# A minibinder against a PemK family transcriptional regulator

The target is a PemK family transcriptional regulator from Bacillales, or possibly one domain of it.

Target sequence: MNRYQEYIRQCRANASHGEFFFAKFILPNGVPTERPVFVISDDNDKNDVVICVCTKHPPRDDSEFDYAINIRRKEGSLRTNKIYTVEREQLLNPIRYTIDPDDYTEIINKIKNAIRV

Starting binder: NDDDDDRRRAFRLMRRRLRKMMGDDEEEEIDELVEEILDIAENDDLSASEKADRIGMAVFRAVDDYGYSPEEIHDAVEDLVDILQDFGGDFWDD

This is the structural model for those sequences.
Amino acid sequence: MNRYQEYIRQCRANASHGEFFFAKFILPNGVPTERPVFVISDDNDKNDVVICVCTKHPPRDDSEFDYAINIRRKEGSLRTNKIYTVEREQLLNPIRYTIDPDDYTEIINKIKNAIRV
Amino acid sequence: NDDDDDRRRAFRLMRRRLRKMMGDDEEEEIDELVEEILDIAENDDLSASEKADRIGMAVFRAVDDYGYSPEEIHDAVEDLVDILQDFGGDFWDD
């Protein structure tokens, strides 16, 4: 493993809230997929990380859970109700994208609202 | 725009980005690297993350002797992917 590959491995291992990565999933129908995800947990669990999934569809007009993003210069959505715990090994490449700090509280509130019963 | 215009524009922008790292005296090496990156981006058998990883390895091999940090290399990779995405690349989801 060269020093660039080691850097990427460290990014995956130390992923914490506010960071975007590609992540690999197996859908319920068995189909592998790869999507951008937003990390919402801290780096104090060395095996697992909690994430929200992104989609390349713009926010739906009537959804309270979609937050607009522009990852890879494509209009898309962070879906704050699509919350998963994944293994850190499911994270792939880090994505250089930053949520506007003024919007961070809005996103956290959307997540809280998505899990209220 | 047609695909040939987009490819030429992407080539020019990526060359300019890589010249910042490799200098003015390495034009043939830069052009070869840009063609390799375009070949990776055009390979429909690769996922978005596999393309980014291979582009990162190609940039790393080309600039390893220049003393750049891995973070600087990854910033360059993200710049190149942004260029490719602007001109018809698909670096979001297969």
């Amino acid at each position: 493993m060269n020093r660039y590959q080691e850097y990427i491995r460290q990014c995956r291992a130390n992923a914490s809230h506010g960071e975007f990565f590609f992540a690999k999933f197996i859908l319920p129908n068995g189909v592998p997929t790869e999507r951008p995800v937003f990390v919402i947990s801290d780096d104090n669990d060395k095996n697992d990380v909690v994430i929200c999934v992104c989609t390349k569809h713009p926010p739906r007009d009537d959804s309270e859970f979609d937050y607009a993003i522009n990852i890879r210069r494509k209009e898309g959505s962070l879906r704050t109700n699509k919350i998963y715990t994944v293994e850190r090994e499911q994270l792939l490449n880090p994505i250089r994208y930053t949520i506007d700090p003024d919007d961070y509280t809005e996103i956290i509130n959307k997540i809280k609202n998505a899990i209220r019963v | 725009n047609d695909d040939d215009d987009d490819r030429r524009r992407a080539f020019r922008l990526m060359r300019r980005r890589l010249r910042k790292m490799m200098g003015d005296d390495e034009e043939e090496e830069i052009d070869e690297l840009v063609e390799e990156i375009l070949d990776i981006a055009e390979n429909d058998d690769l996922s978005a993350s596999e393309k980014a990883d291979r582009i990162g390895m190609a940039v790393f091999r080309a600039v390893d002797d220049y003393g750049y940090s891995p973070e600087e290399i990854h910033d360059a990779v993200e710049d190149l992917v942004d260029i490719l995405q602007d001109f018809g690349g698909d670096f979001w989801d297969d």

All structures and effects on binding described here are a prediction model's estimates, not measurements.

## Binder helix 4 and the tail loop

The first candidate was D31V/E78D. Binder D31 made no steady contact, while E78 formed a salt bridge with target R72 and hydrogen-bonded to the backbone of target R96. The model suggested that the pair hindered recognition, and the starting binder remained the working design. D78 kept these interactions and V31 stayed off the target, so the contacts did not explain the decline.

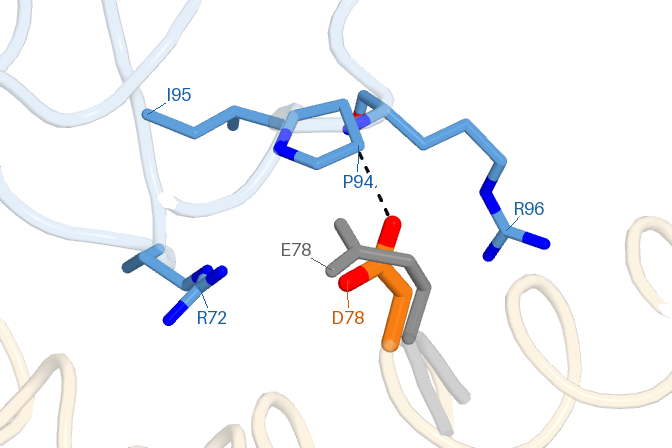
E78D near target R72 and R96, with the old side chain gray, the new one orange and target residues blue. Throughout, dashed lines are the polar contacts of just the one model drawn; the text counts only contacts that most of the models share.

In S47T/V63A/I73E/W92V, binder S47 had hydrogen-bonded to target E34, V63 had no steady partner, I73 lay against target Y4, and W92 covered a broad patch including target P36, K56 and I71. The computed call was better, and this became the working design. T47 kept the hydrogen bond, A63 grazed target R3, and V92 touched target I71, R72 and K74. E73 formed a salt bridge with target R3, a plausible but unisolated source of the gain.

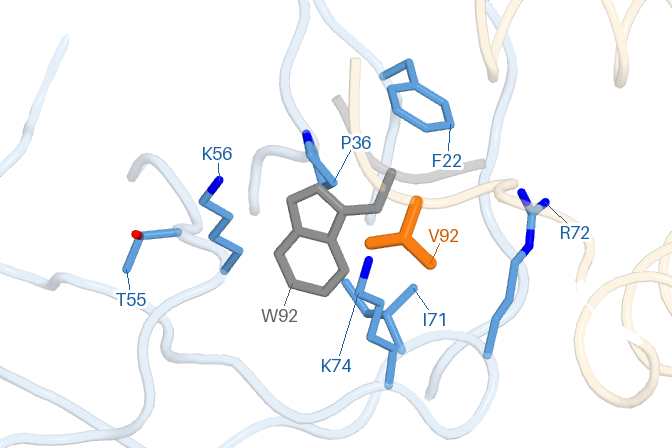
W92V beside target P36, I71, R72 and K74.

E71A/E73Q/F91Q/D94N altered binder residues touching target Y7, R3, R72 and E34, respectively. Relative to the working design, it was predicted to be highly detrimental to binding and was dropped. Neutral Q73 lost the salt bridge, Q91 lost a backbone hydrogen bond to target R72, and A71 hardly reached target Y7. These losses may have compounded.

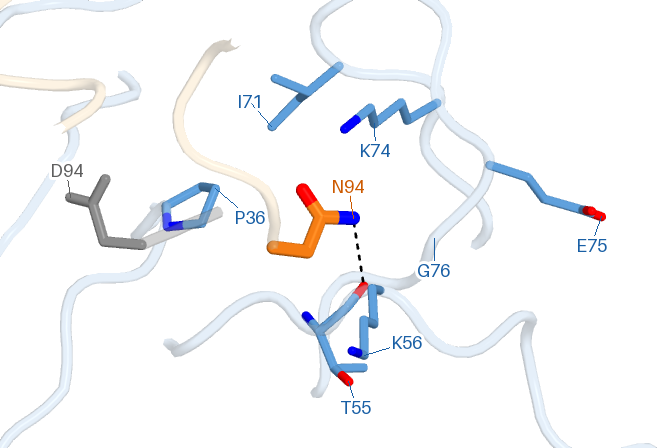
D94N near target K56 and K74, with the old binder laid onto the new pose.

## Around the target's N-terminal helix

P70Q/E71Y/D90K/F91R replaced binder P70 and E71, both against target Y7, along with D90, salt-bridged to target K74, and F91, whose backbone bonded to target R72. Predicted binding was much weaker, and the candidate was set aside. No reliable pose emerged, though placing lysine and arginine near a positive surface could have caused repulsion.

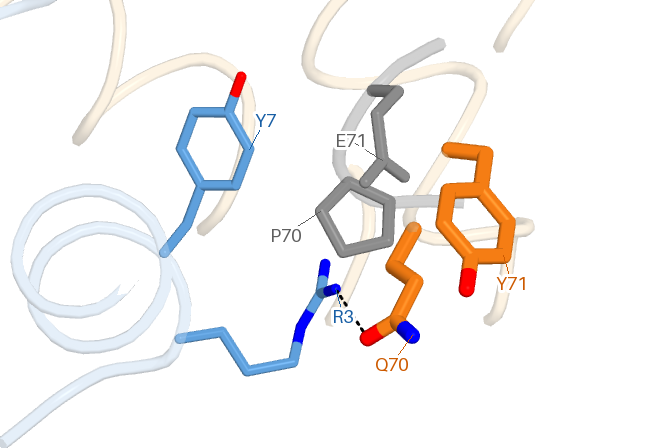
P70Q and E71Y with target R3 and Y7.

F60Y/E71S/E78D/V92P changed binder F60, which rested against target R3, Y4 and Y7, together with E71 beside target Y7, E78 between target R72 and R96, and V92 against target I71. Incorporating these replacements was expected to reduce affinity sharply, so none was kept. The model could not place this binder with confidence, leaving the cause unresolved.

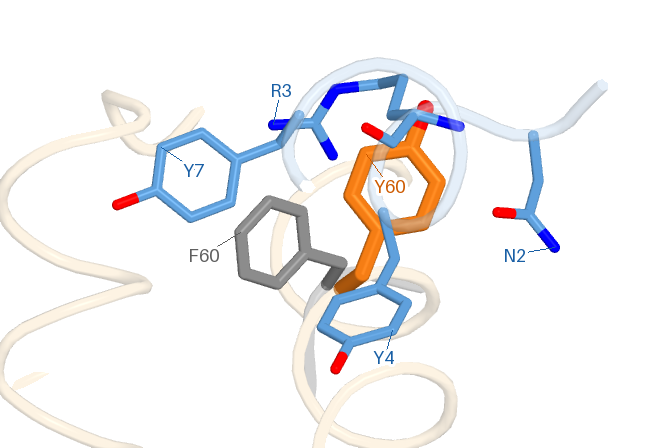
F60Y near target R3, Y4 and Y7, with the variant laid onto the earlier design's pose.

F60H/F91K removed the binder phenylalanines contacting the target's N-terminal helix and R72. The modelled interface was far less stable, and the working design stood. H60 touched target N2 and Y4 but no longer R3 or Y7, and K91 found no steady partner. A smaller, more polar ring probably covered the tyrosines less well, although the lysine may have shared the blame.

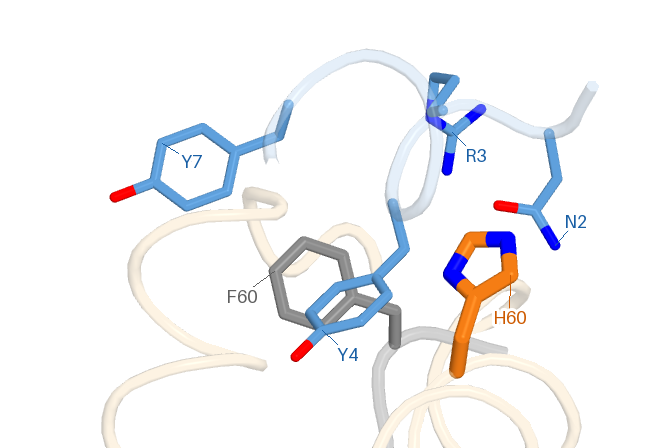
F60H among target N2, R3, Y4 and Y7.

Before H74M/Q85A, binder H74 lay against target Y7 and P94, and Q85 against target R72. The model suggested that the pair enhanced recognition, and both were carried forward. M74 touched target Y4 and Y7, while A85 sat against target R72 and R73. Flexible, nonpolar methionine may have suited the aromatic rings, and alanine favors a helix, but their contributions were not separated.

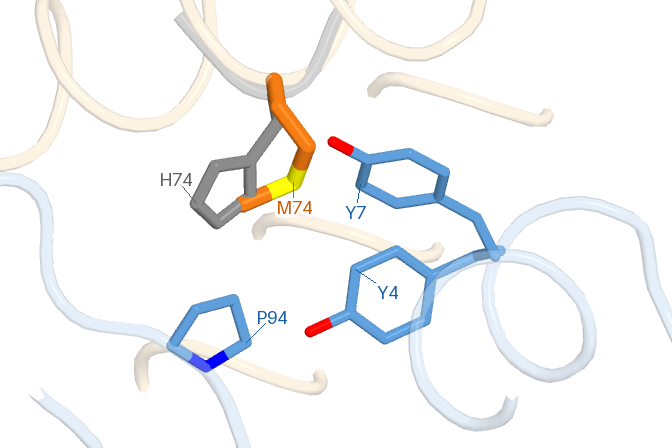
H74M with target Y4, Y7 and P94.

## Binder helix 3 and its neighbors

A48M/P70H/E73Y/D90E involved binder A48 against target F22, P70 against target Y7, E73 paired with target R3, and D90 just reaching target K74. The predicted verdict was far worse, and it was discarded. M48 and H70 kept their partners, but Y73 only brushed target R3 and E90 had no steady contact. Losing the salt bridge again offered one explanation.

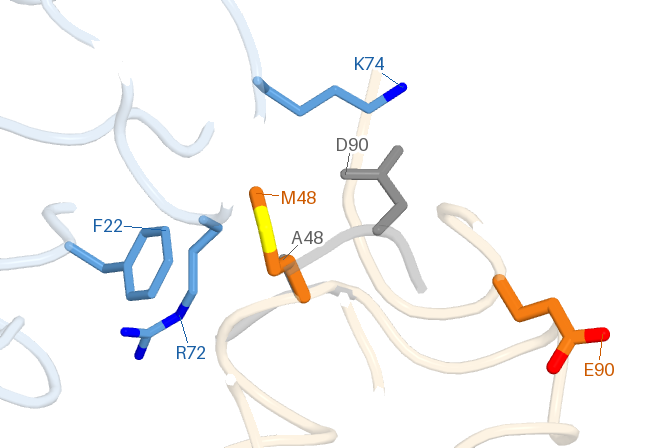
A48M and D90E with target F22, R72 and K74.

D53W/M57W replaced binder D53, hydrogen-bonded to target Y4 and N93, and M57, which leaned on target Y4. The pair was computed to harm binding greatly and was not retained. Both tryptophans spread over target Y4 and Q5, but binder residues 49 and 53 lost hydrogen bonds to target N93. Extra surface apparently could not make up for that polar fit.

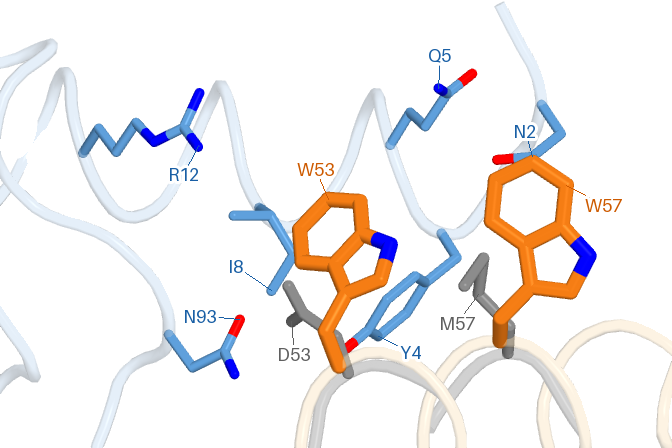
D53W and M57W near target Y4, Q5 and N93.

In I30T/A52V/D93H/D94N, binder I30 and D93 had no steady contacts, A52 grazed target Y4, R72 and N93, and D94 grazed the stretch around target E34. Predicted binding was stronger, making this the working design. V52 settled against target N93 and H93 against target K56 and K74, while T30 and N94 made no steady contact. The added packing may have helped, as might removing an acid near target E34.

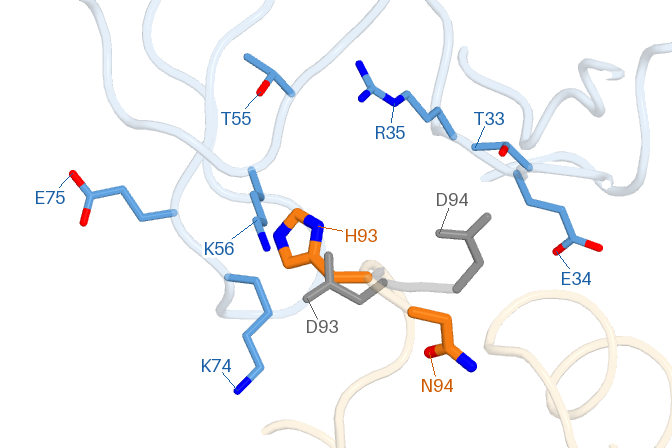
D93H and D94N near target E34, K56 and K74.

## The target's basic rim and the binder's aromatic contacts

F60V/V81Q/A85Y/H93D altered binder F60 at the target's tyrosines, V81 and A85 against target R72, and H93 against target K56 and K74. Incorporating it was expected to lower affinity greatly, and it was abandoned. No dependable pose was found, so lost aromatic packing at 60 and crowding at 85 remained conjectures.

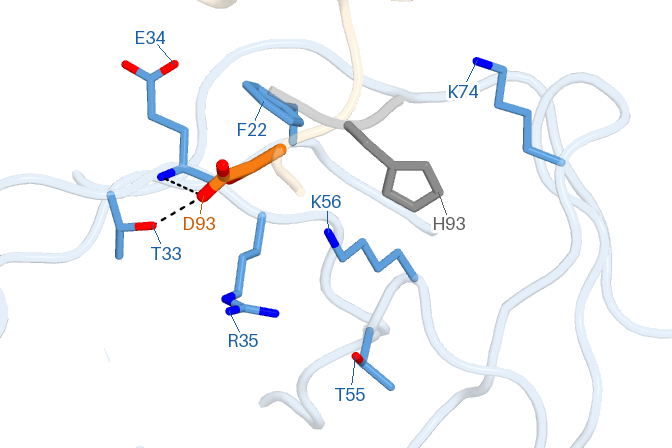
H93D near target K56 and K74.

M57Q/E73I/V92W/H93D changed binder M57, against target Y4, and restored starting residues where the binder met target R3, I71 and K56. The computed interface was less stable, so the working design was unchanged. Q57 still touched target Y4, W92 regained its broad footprint, and D93 formed a salt bridge with target K56. However, binder I73 could not pair with target R3, and D82 lost its bridge to target R73, losses that may have outweighed the gains.

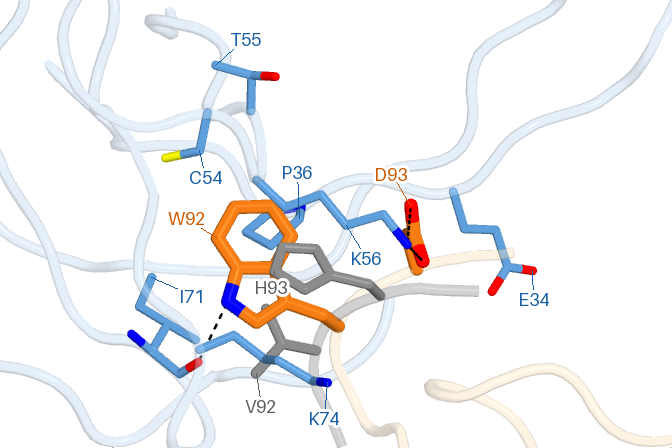
V92W and H93D with target P36, K56, I71 and K74.

D53E/G56V/A85I/D90E enlarged binder D53, bonded to target Y4 and N93, G56, barely reaching target Y4, A85, against target R72 and R73, and D90, against target K74. The model suggested that this severely hindered recognition, and it was dropped. V56 and I85 made contact, but E53 lost its hydrogen bonds, E90 only grazed target K74, and binder E50 came near the like-charged target E34. The added bulk may have shifted helix 3.

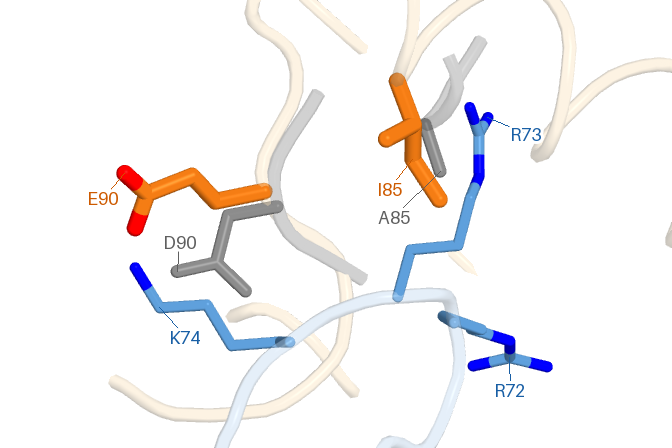
A85I and D90E beside target R72, R73 and K74.

A48F/A63L/E78A/H93L replaced binder A48 at target F22, A63 with no steady partner, E78 at target R72 and R96, and H93 at the target's lysines. The computed call was much worse, and nothing was adopted. F48 added contact with target R72, L63 grazed target R3, and L93 reached target P36, T55 and K56. A78, however, lost both the salt bridge and the hydrogen bond, which nonpolar contacts probably could not replace.

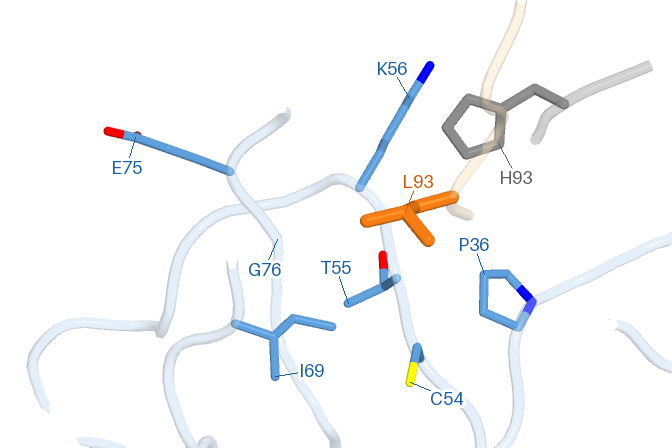
H93L near target P36, T55 and K56, with the old binder laid onto the new pose.

E71Q/V92I made conservative changes to binder E71, against target Y7, and V92, against target I71, R72 and K74. Relative to the working design, it was predicted to be about neutral and was not carried forward. Q71 hydrogen-bonded to target Y7, and I92 reached target F22, P36 and I95 while leaving R72. Both sites seemed to tolerate similar side chains.

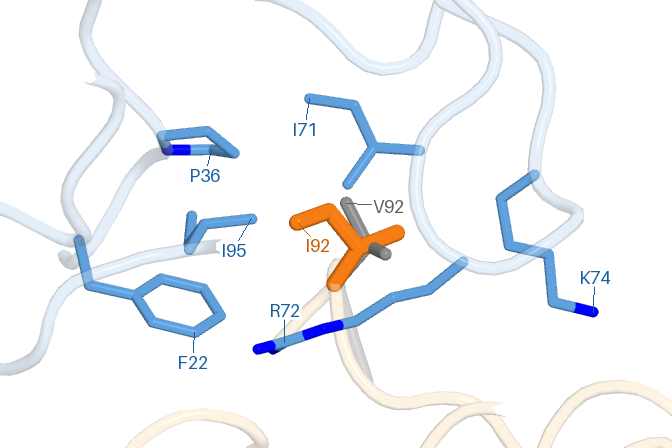
V92I among target F22, P36, I71 and I95.

F60L/E78M replaced the binder ring lying against target R3, Y4 and Y7 and the acid engaging target R72 and R96. Predicted binding was weaker, and the pair was not kept. L60 no longer reached target Y7, and M78 touched target R96 without any polar bond. Either loss could have been responsible.

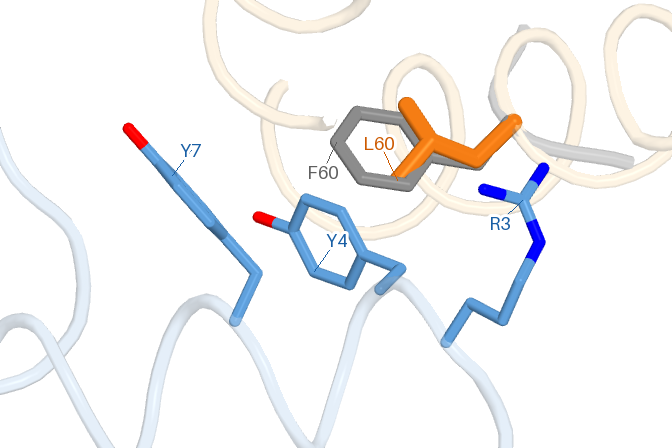
F60L with target R3, Y4 and Y7.

## The interface as a whole

The best design combined S47T/V63A/I73E/W92V, H74M/Q85A and I30T/A52V/D93H/D94N. It was predicted to bind far better than the starting binder, with a confidently modelled interface.

Final binder: NDDDDDRRRAFRLMRRRLRKMMGDDEEEETDELVEEILDIAENDDLTASEKVDRIGMAVFRAADDYGYSPEEEMDAVEDLVDILADFGGDFVHN

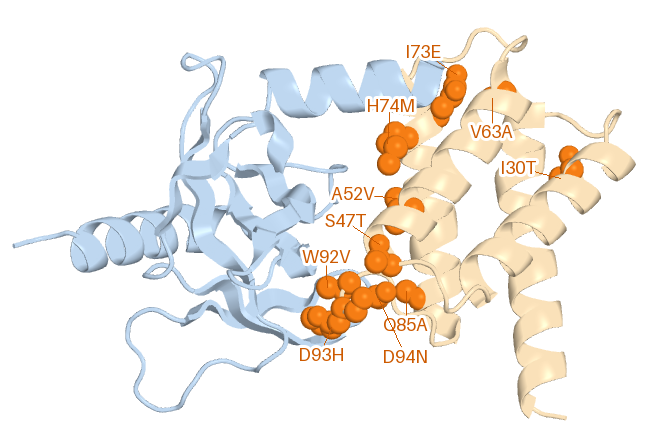
The final complex, with the target pale blue, the binder pale orange and side chains that differ from the start as orange spheres.

The predictions favored acids facing the target's arginines: binder D64 and E73 at target R3, E78 at target R72 and R96, and D75, D79, D82 and D86 along target R96 and R73. At target Y4 and Y7 they favored nonpolar cover from binder M57, F60, P70 and M74, with the short D53 hydrogen-bonding to target Y4 and N93. Binder T47 and S49 supplied hydroxyls to target E34. Small residues suited binder positions 48 and 85, valine suited 52, valine or isoleucine 92, and histidine 93.

The predictions disfavored candidates that replaced binder F60, E73 or E78, enlarged D53, or put positive charge at 90 or 91. Because replacements always came in groups, these preferences remained inferences, but larger contact patches repeatedly failed to compensate in the model for lost salt bridges and hydrogen bonds.